The target is a DUF3224 domain-containing protein.

Target sequence: MKRKAKYRIVTIQREMLYVGDEMDHTLTLTAMEGEAVEYQKGVAGEFVSRRSVGFHDRIKGSGPMQGYAVTTFEEGQVYSRYEGQRDAKNKTTTGTWKTYKGVGKLKNIKGQGTFKVSSGTKPDEYILEIDGDYEL

Starting nanobody binder, numbered sequentially along the chain: QVQLVESGGGVVQPGRSLRLSCAASGFTGSIFYIGWYRQAPGKQRELVASILIRAGLINYADSVKGRFTISRDNSKNTMYLQMNSLKPEDTAVYYCATGEESGNIISIYWGQGTQVTVSS

Here is the predicted structure of the unmutated complex.
């Protein structure tokens, strides 16, 4: 079953260290929280929240990233692993995700797909668009 | 044990106001989410308003925008829903919900509900 979702996400914690081998080479651990802008209500009820923790390895703002997200609904949770690439020139991050754990009414969920993150209207605010295939 | 207790419901005429309260206790971790939901007879529970505390994101259902206000008092672990210009279609059982982060676990807790009836 194909599903699309759109979230407004905000950075709630950031820790950054310089590597020192290249100009502006940073390793960053970032936590984000999000609310749904568009989603399809499923068997687990209303959306509650989305949280993610990710790691970014960037040179001059671009580079690979990876992390984990939990999406919480009224009667279940789904956990996903993601990885992607940040493009500082276009100010976007794109990549893939795959579910690895479900809880409650989502305990048997399997899903995978793509994502794109673009800038929001405020500092530290972003728009996450998810396109995926799910089965229960 | 986490407990949420709603209060402030009742029967009121259209156009009037009510303020719902939700007292929260028993948390061992940090509260990151607060929300008000409602369920009318024969309908599914729906989100009314929510706050993601660290992100500073406040959300309202379209049907209540401009009439309802969600808030909290940090010093009392109490959240509120101010409901102005009430309409018969606002009649429902209202539930408060909180999200707690304790260690690596995210948990959602629900209150027992309080009835709001808007009728002549």
């Amino acid at each position: 079953m194909k599903r699309k979702a759109k979230y407004r996400i905000v950075t709630i914690q950031r820790e950054m260290l310089y590597v020192g081998d290249e100009m502006d080479h940073t390793l960053t651990l970032t936590a984000m929280e999000g609310e749904a802008v568009e989603y399809q209500k499923g068997v687990a009820g209303e959306f509650v929240s989305r949280r993610s923790v990710g790691f970014h390895d960037r040179i001059k703002g671009s580079g690979p990233m990876q992390g984990y997200a939990v999406t919480t609904f009224e009667e279940g949770q789904v956990y996903s692993r993601y990885e992607g690439q940040r493009d500082a020139k276009n100010k976007t991050t794109t990549g893939t995700w795959k579910t690895y754990k479900g809880v409650g009414k989502l305990k048997n969920i399997k899903g995978q797909g793509t994502f794109k993150v673009s800038s929001g209207t405020k500092p530290d605010e972003y728009i996450l668009e998810i396109d995926g295939d799910y089965e229960l | 044990q986490v407990q949420l207790v709603e209060s402030g419901g009742g029967v009121v005429q259209p156009g009037r106001s009510l303020r719902l309260s939700c007292a929260a206790s028993g948390f061992t971790g940090s509260i990151f989410y607060i929300g008000w939901y409602r369920q009318a007879p024969g309908k599914q529970r729906e989100l009314v308003a929510s706050i993601l505390i660290r992100a500073g994101l406040i959300n309202y259902a379209d049907s209540v925008k401009g009439r309802f206000t969600i808030s909290r008092d940090n010093s009392k672990n109490t959240m509120y829903l101010q409901m102005n210009s009430l309409k018969p279609e606002d009649t429902a059982v209202y539930y408060c919900a909180t999200g707690e982060e304790s260690g690596n676990i995210i948990s959602i807790y629900w209150g027992q509900g309080t009835q709001v009836t808007v009728s002549s």

All structures and outcomes here come from computed predictions, not from measurement.

## Design 1: R54F, L57Y, N59H

Once R54F, L57Y and N59H are made, the binder is predicted to grip far more loosely than the starting design, which remains the working design. In the original CDR2, Arg54 touches target Ile12 and hydrogen-bonds to its backbone, Leu57 lies against target Arg8, Val10 and Glu35, and Asn59 grazes Glu35. The variant cannot be placed reliably. Phenylalanine cannot supply arginine's hydrogen bond, but any of the three edits could be responsible.

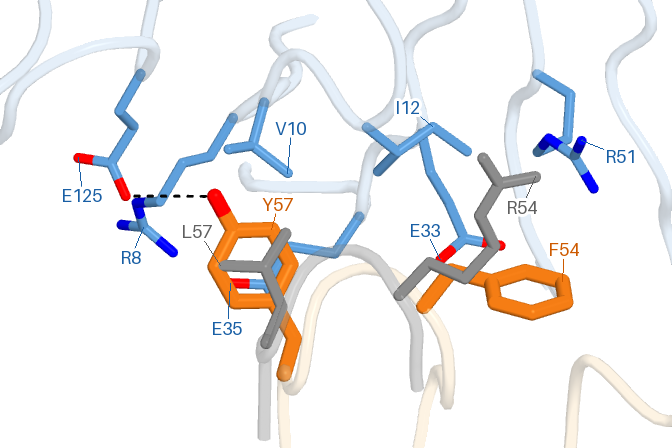
L57Y and R54F near target Arg8, Val10, Ile12 and Glu35, with old side chains gray, new ones orange and target residues blue. Only one of the repeated predictions is pictured each time, with dashes for its possible hydrogen bonds; a bond that most other predictions lack is treated as absent in the text.

## Design 2: F32E, R54L

The F32E, R54L form is predicted to perform far worse than the working design, and its pose is uncertain. Leucine forfeits the Arg54 hydrogen bond. In CDR1, Phe32 only brushes target Glu33, Ser49 and Arg51, but a glutamate there might be repelled by Glu33.

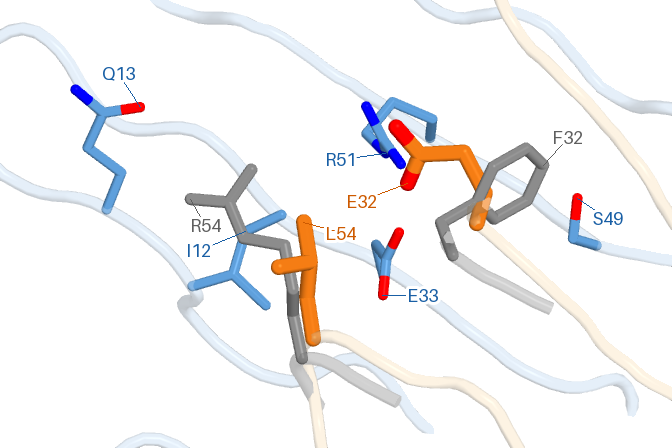
F32E and R54L overlaid on the earlier pose, near target Ile12, Glu33 and Arg51.

## Design 3: R54Q, L57S

R54Q and L57S render the modelled binder much less sticky, and no dependable pose emerges. Glutamine can donate hydrogen bonds but lacks arginine's reach and charge, while serine is probably too small and polar to cover target Val10 as Leu57 does.

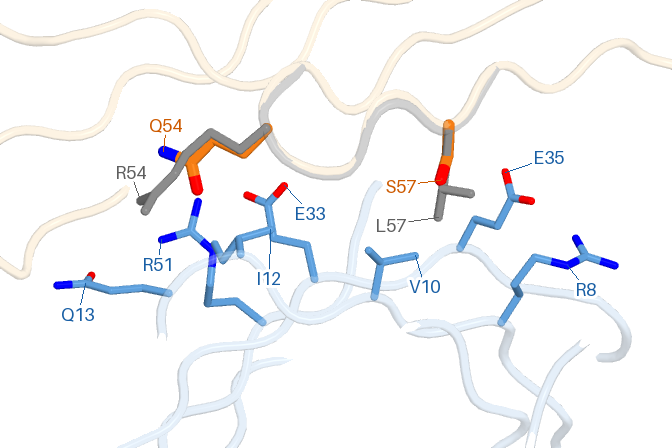
L57S and R54Q overlaid on the earlier pose, near target Arg8, Val10, Ile12 and Glu35.

## Design 4: G99L

For G99L, the predicted binding verdict is favorable, and this becomes the working design. Gly99 in CDR3 has no lasting contact, whereas leucine reaches target Val48 and Thr72. Binder Ile108 also picks up Val48, although Leu52 loses target Glu35 and Leu57 loses target Arg8. Burying the methyl groups of Val48 and Thr72 plausibly outweighs those losses.

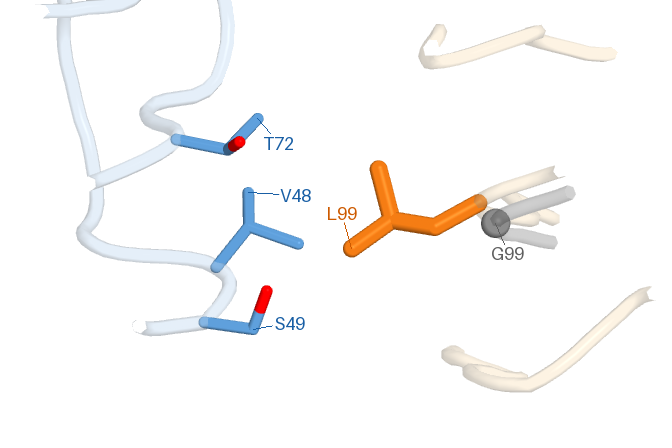
G99L beside target Val48, Ser49 and Thr72.

## Design 5: Y33N

The Y33N variant is expected to bind worse than the working design. Tyr33 in CDR1 rests on target Val48, and a short, polar asparagine probably covers that hydrophobic side chain poorly. Its actual contacts are unresolved, since the pose is unreliable.

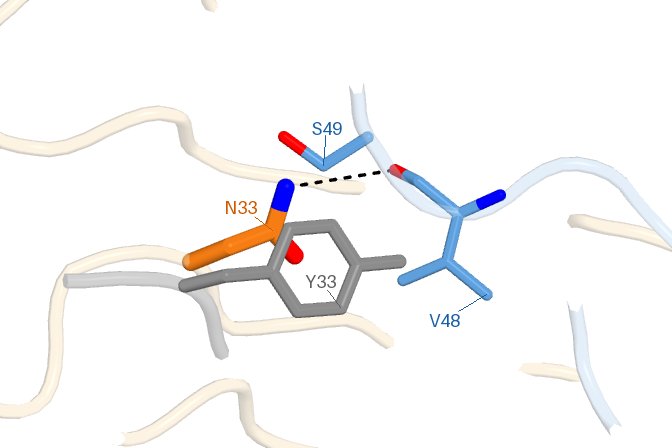
Y33N beside target Val48 and Ser49.

## Design 6: E101A, I106L, I108T

Once E101A, I106L and I108T are made, the computed grip is far looser. In the working design's CDR3, Glu101 forms a salt bridge with target Arg51, Ile106 touches Arg51 and makes a backbone hydrogen bond to target Gln77, and Ile108 covers target Val48 and Thr72. The variant has no trustworthy placement. Losing the charge at 101 and hydrophobic surface at 108 could both matter, but the edits cannot be separated.

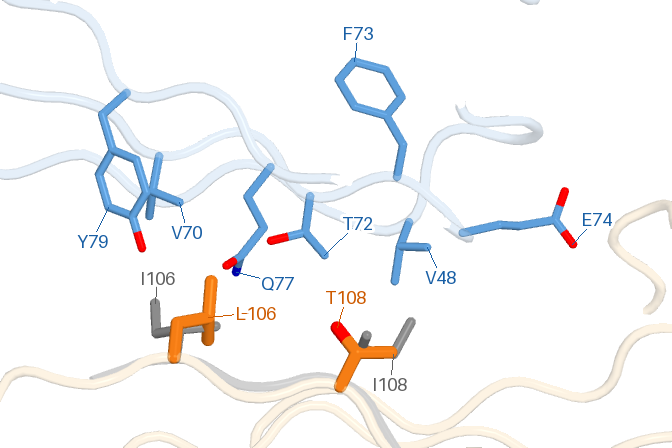
I106L and I108T overlaid on the earlier pose, near target Val48, Val70, Thr72 and Gln77.

## Design 7: I106Y

Against the target, the I106Y form is predicted to perform worse than the working design. Tyrosine keeps the contact with target Arg51 and the backbone bond to Gln77, and adds target Val70. The contacts do not explain the decline, though the ring may fit awkwardly.

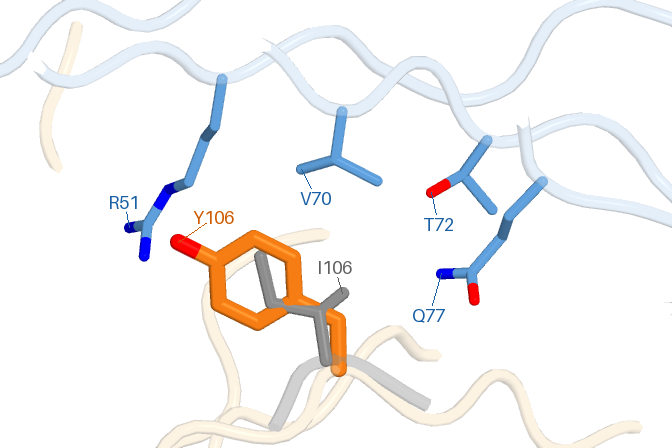
I106Y among target Arg51, Val70, Thr72 and Gln77.

## Design 8: F32Y

F32Y leaves the modelled binder less sticky than the working design. Where phenylalanine only skims the surface, tyrosine presses against target Glu33 and Arg51. One possible reason for the loss is that its hydroxyl gives up water without gaining a hydrogen bond.

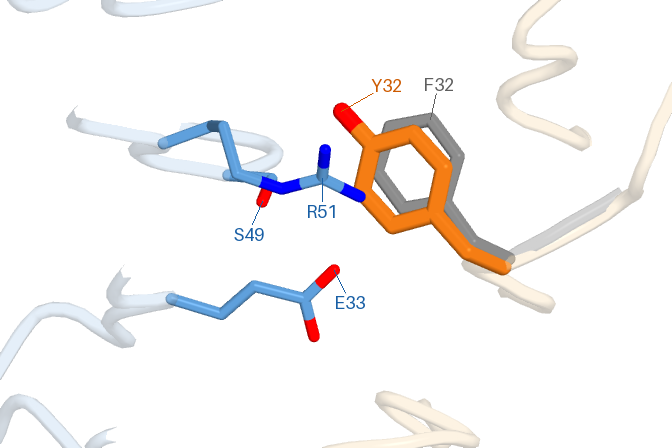
F32Y beside target Glu33, Ser49 and Arg51.

## Design 9: E101M, I108L

For E101M with I108L, the computed verdict is favorable, and both edits are carried forward. Met101 replaces the salt bridge to target Arg51 with simple packing. Leu108 retains target Val48 and Thr72 and extends to Glu74, while binder Leu52 and Leu57 recover target Glu35 and Arg8, respectively. Leucine's shape may suit the site better, but neither edit can be credited alone.

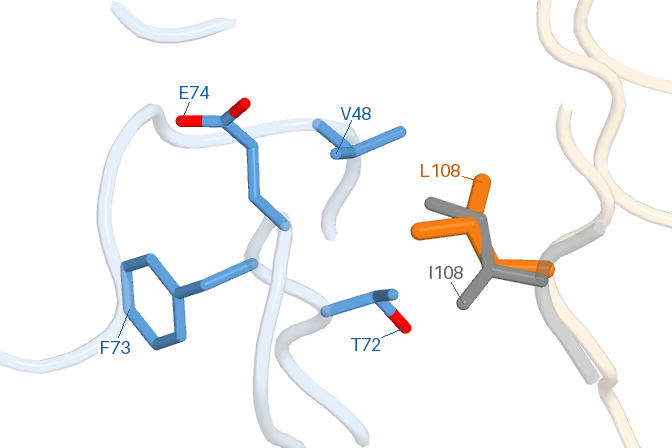
I108L beside target Val48, Thr72, Phe73 and Glu74.

## Design 10: L99G

For the L99G variant, the interface is predicted to bind worse, so Leu99 stays. Glycine gives up the packing against target Val48 and Thr72. Binder Ile106 also loses its backbone bond to target Gln77, though Tyr37 gains target Glu74. This reversal supports the value of a hydrophobic side chain at 99.

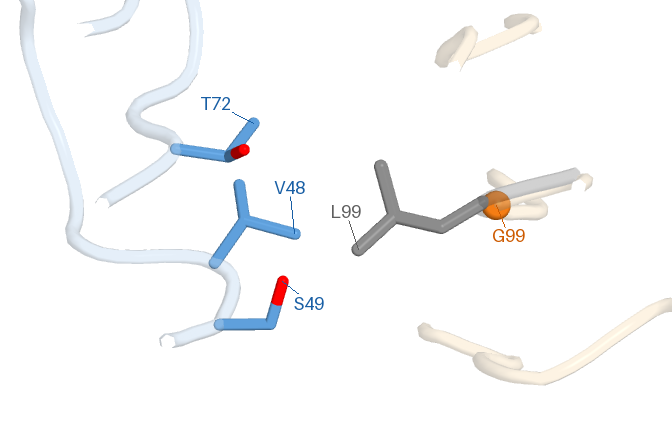
L99G beside target Val48, Ser49 and Thr72.

## Design 11: R54L, L99G

Once R54L and L99G are made, the binder is expected to grip far more loosely than the working design, and it finds no convincing pose. The drop exceeds that of L99G alone, suggesting an added cost from R54L, perhaps the lost hydrogen bond to the backbone of target Ile12.

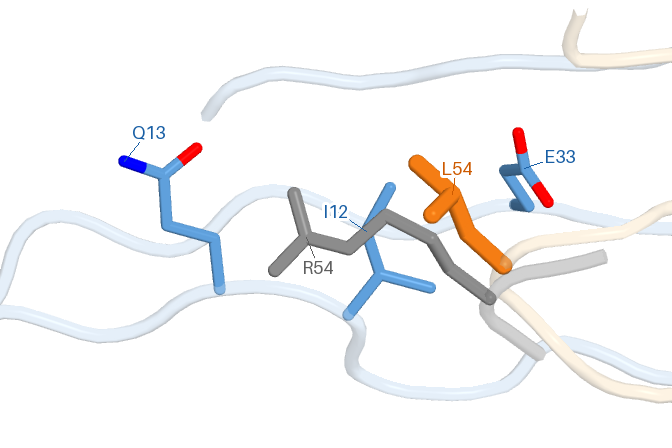
R54L beside target Ile12, Gln13 and Glu33.

## Design 12: L108F

The L108F form is predicted to perform worse than the working design. Phenylalanine meets the same target residues as leucine: Val48, Thr72 and Glu74. In the framework, however, Tyr37 shifts from target Glu46 to Glu74, and Arg45 and Leu47 lose backbone hydrogen bonds to target Lys41 and Glu46. The larger ring may alter how the nanobody sits.

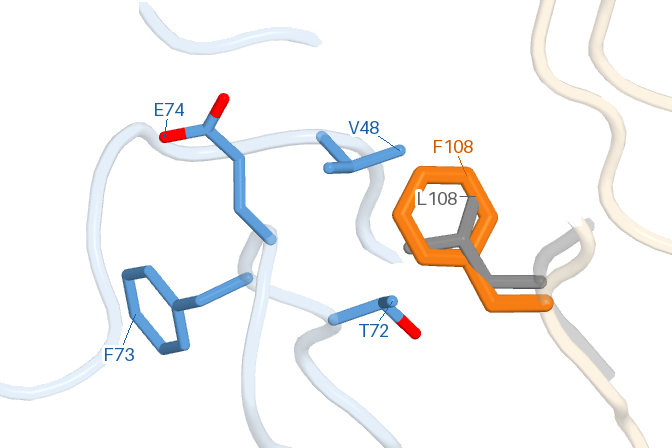
L108F beside target Val48, Thr72, Phe73 and Glu74.

## Design 13: L52K, M101E, N104G

L52K, M101E and N104G render the modelled binder stickier, and all three enter the working design. Leu52 lies against target Glu33, Gly34 and Glu35, whereas lysine contacts Glu35 and Ser49 and hydrogen-bonds to the Val48 backbone. Its positive charge plausibly suits this acidic neighborhood.

Glu101 restores the salt bridge with target Arg51, and position 104 has no stable contact before or after. Binder Phe32 gains target Glu33, and Asn59 hydrogen-bonds to target Glu35. Framework contacts with target Glu46 and the backbone bond to Lys41 disappear, so they seem dispensable here. The gain belongs to the three edits as a set.

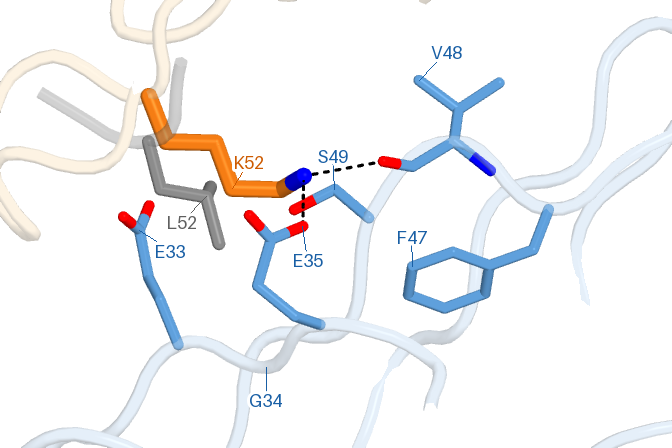
L52K among target Glu33, Gly34, Glu35, Val48 and Ser49.

## Design 14: K52L, L99G

For K52L with L99G, the predicted verdict is unfavorable. Leu52 touches target Gly34 and Glu35 but cannot make lysine's hydrogen bond, and Gly99 withdraws from target Val48 and Thr72. Binder Phe32 and Asn59 lose their new contacts too. Because L99G is costly alone, the share due to K52L is unclear.

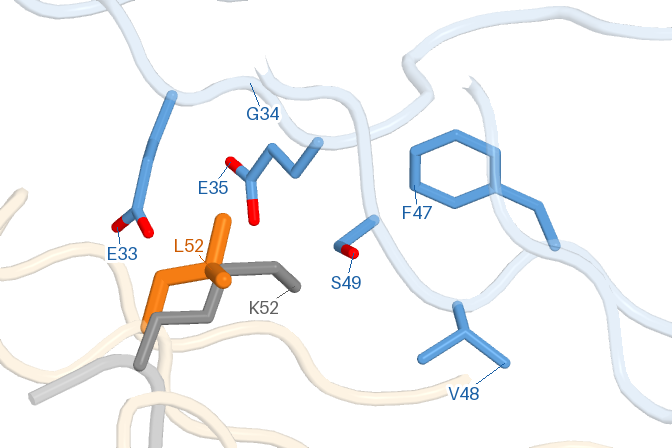
K52L among target Glu33, Gly34, Glu35, Val48 and Ser49.

## Design 15: R54L, L99G

With Lys52 now present, the R54L, L99G variant is predicted to bind far worse than the working design. Arg54 here touches target Ile12 and hydrogen-bonds to Gln13. Leucine keeps only Ile12, and Gly99 again loses target Val48 and Thr72. Removing a positive charge near target Arg51 apparently does not compensate.

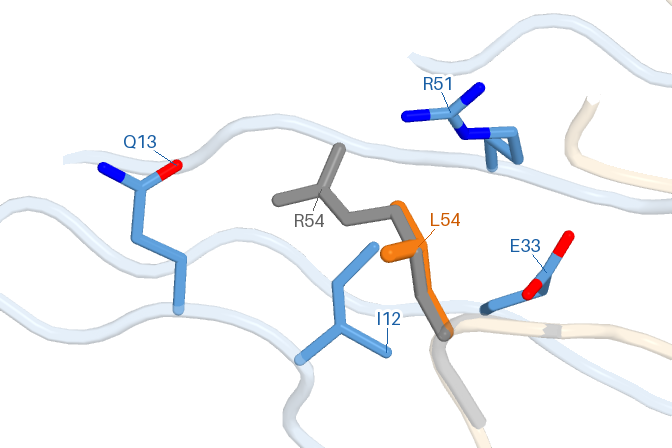
R54L beside target Ile12, Gln13, Glu33 and Arg51.

## What the predictions favor

Design 13 is the best overall, differing from the start by L52K, G99L, N104G and I108L. It is predicted to bind far better than the start, with moderate confidence in the modelled interface.

Final sequence: QVQLVESGGGVVQPGRSLRLSCAASGFTGSIFYIGWYRQAPGKQRELVASIKIRAGLINYADSVKGRFTISRDNSKNTMYLQMNSLKPEDTAVYYCATLEESGGIISLYWGQGTQVTVSS

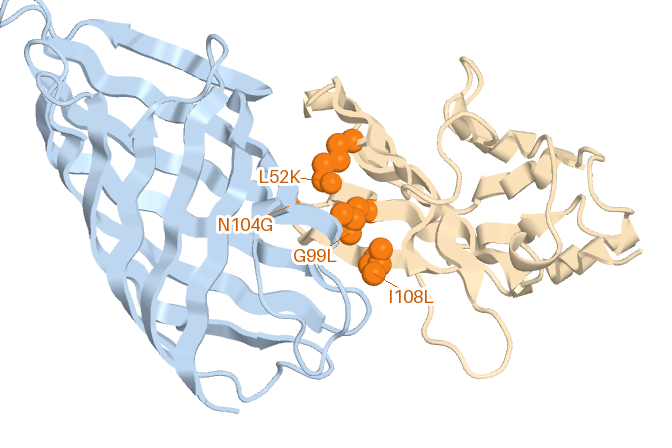
The final complex, with the target pale blue, the binder pale orange and side chains that differ from the start as orange spheres.

The predictions favor hydrophobic cover over target Val48 and Thr72, supplied by binder Leu99 and Leu108, with Tyr33 also on Val48. Leu99 has the clearest support, from single edits in both directions. Around this patch, they favor long, charged binder side chains: Arg54 hydrogen-bonding at target Ile12 or Gln13 and, less certainly, Lys52 near target Glu35. Binder Glu101 pairs with target Arg51, although methionine also appears there in an improved design. Binder Leu57 covers target Val10, and framework Arg45 and Trp110 meet target Glu74, but none of these is tested alone.

The predictions disfavor shrinking binder positions 33 and 99 to asparagine and glycine, and every design that replaces Arg54 fares much worse, always alongside other edits. They also disfavor tyrosine at 32 or 106 and phenylalanine at 108, where extra bulk keeps or adds local contacts yet weakens predicted binding.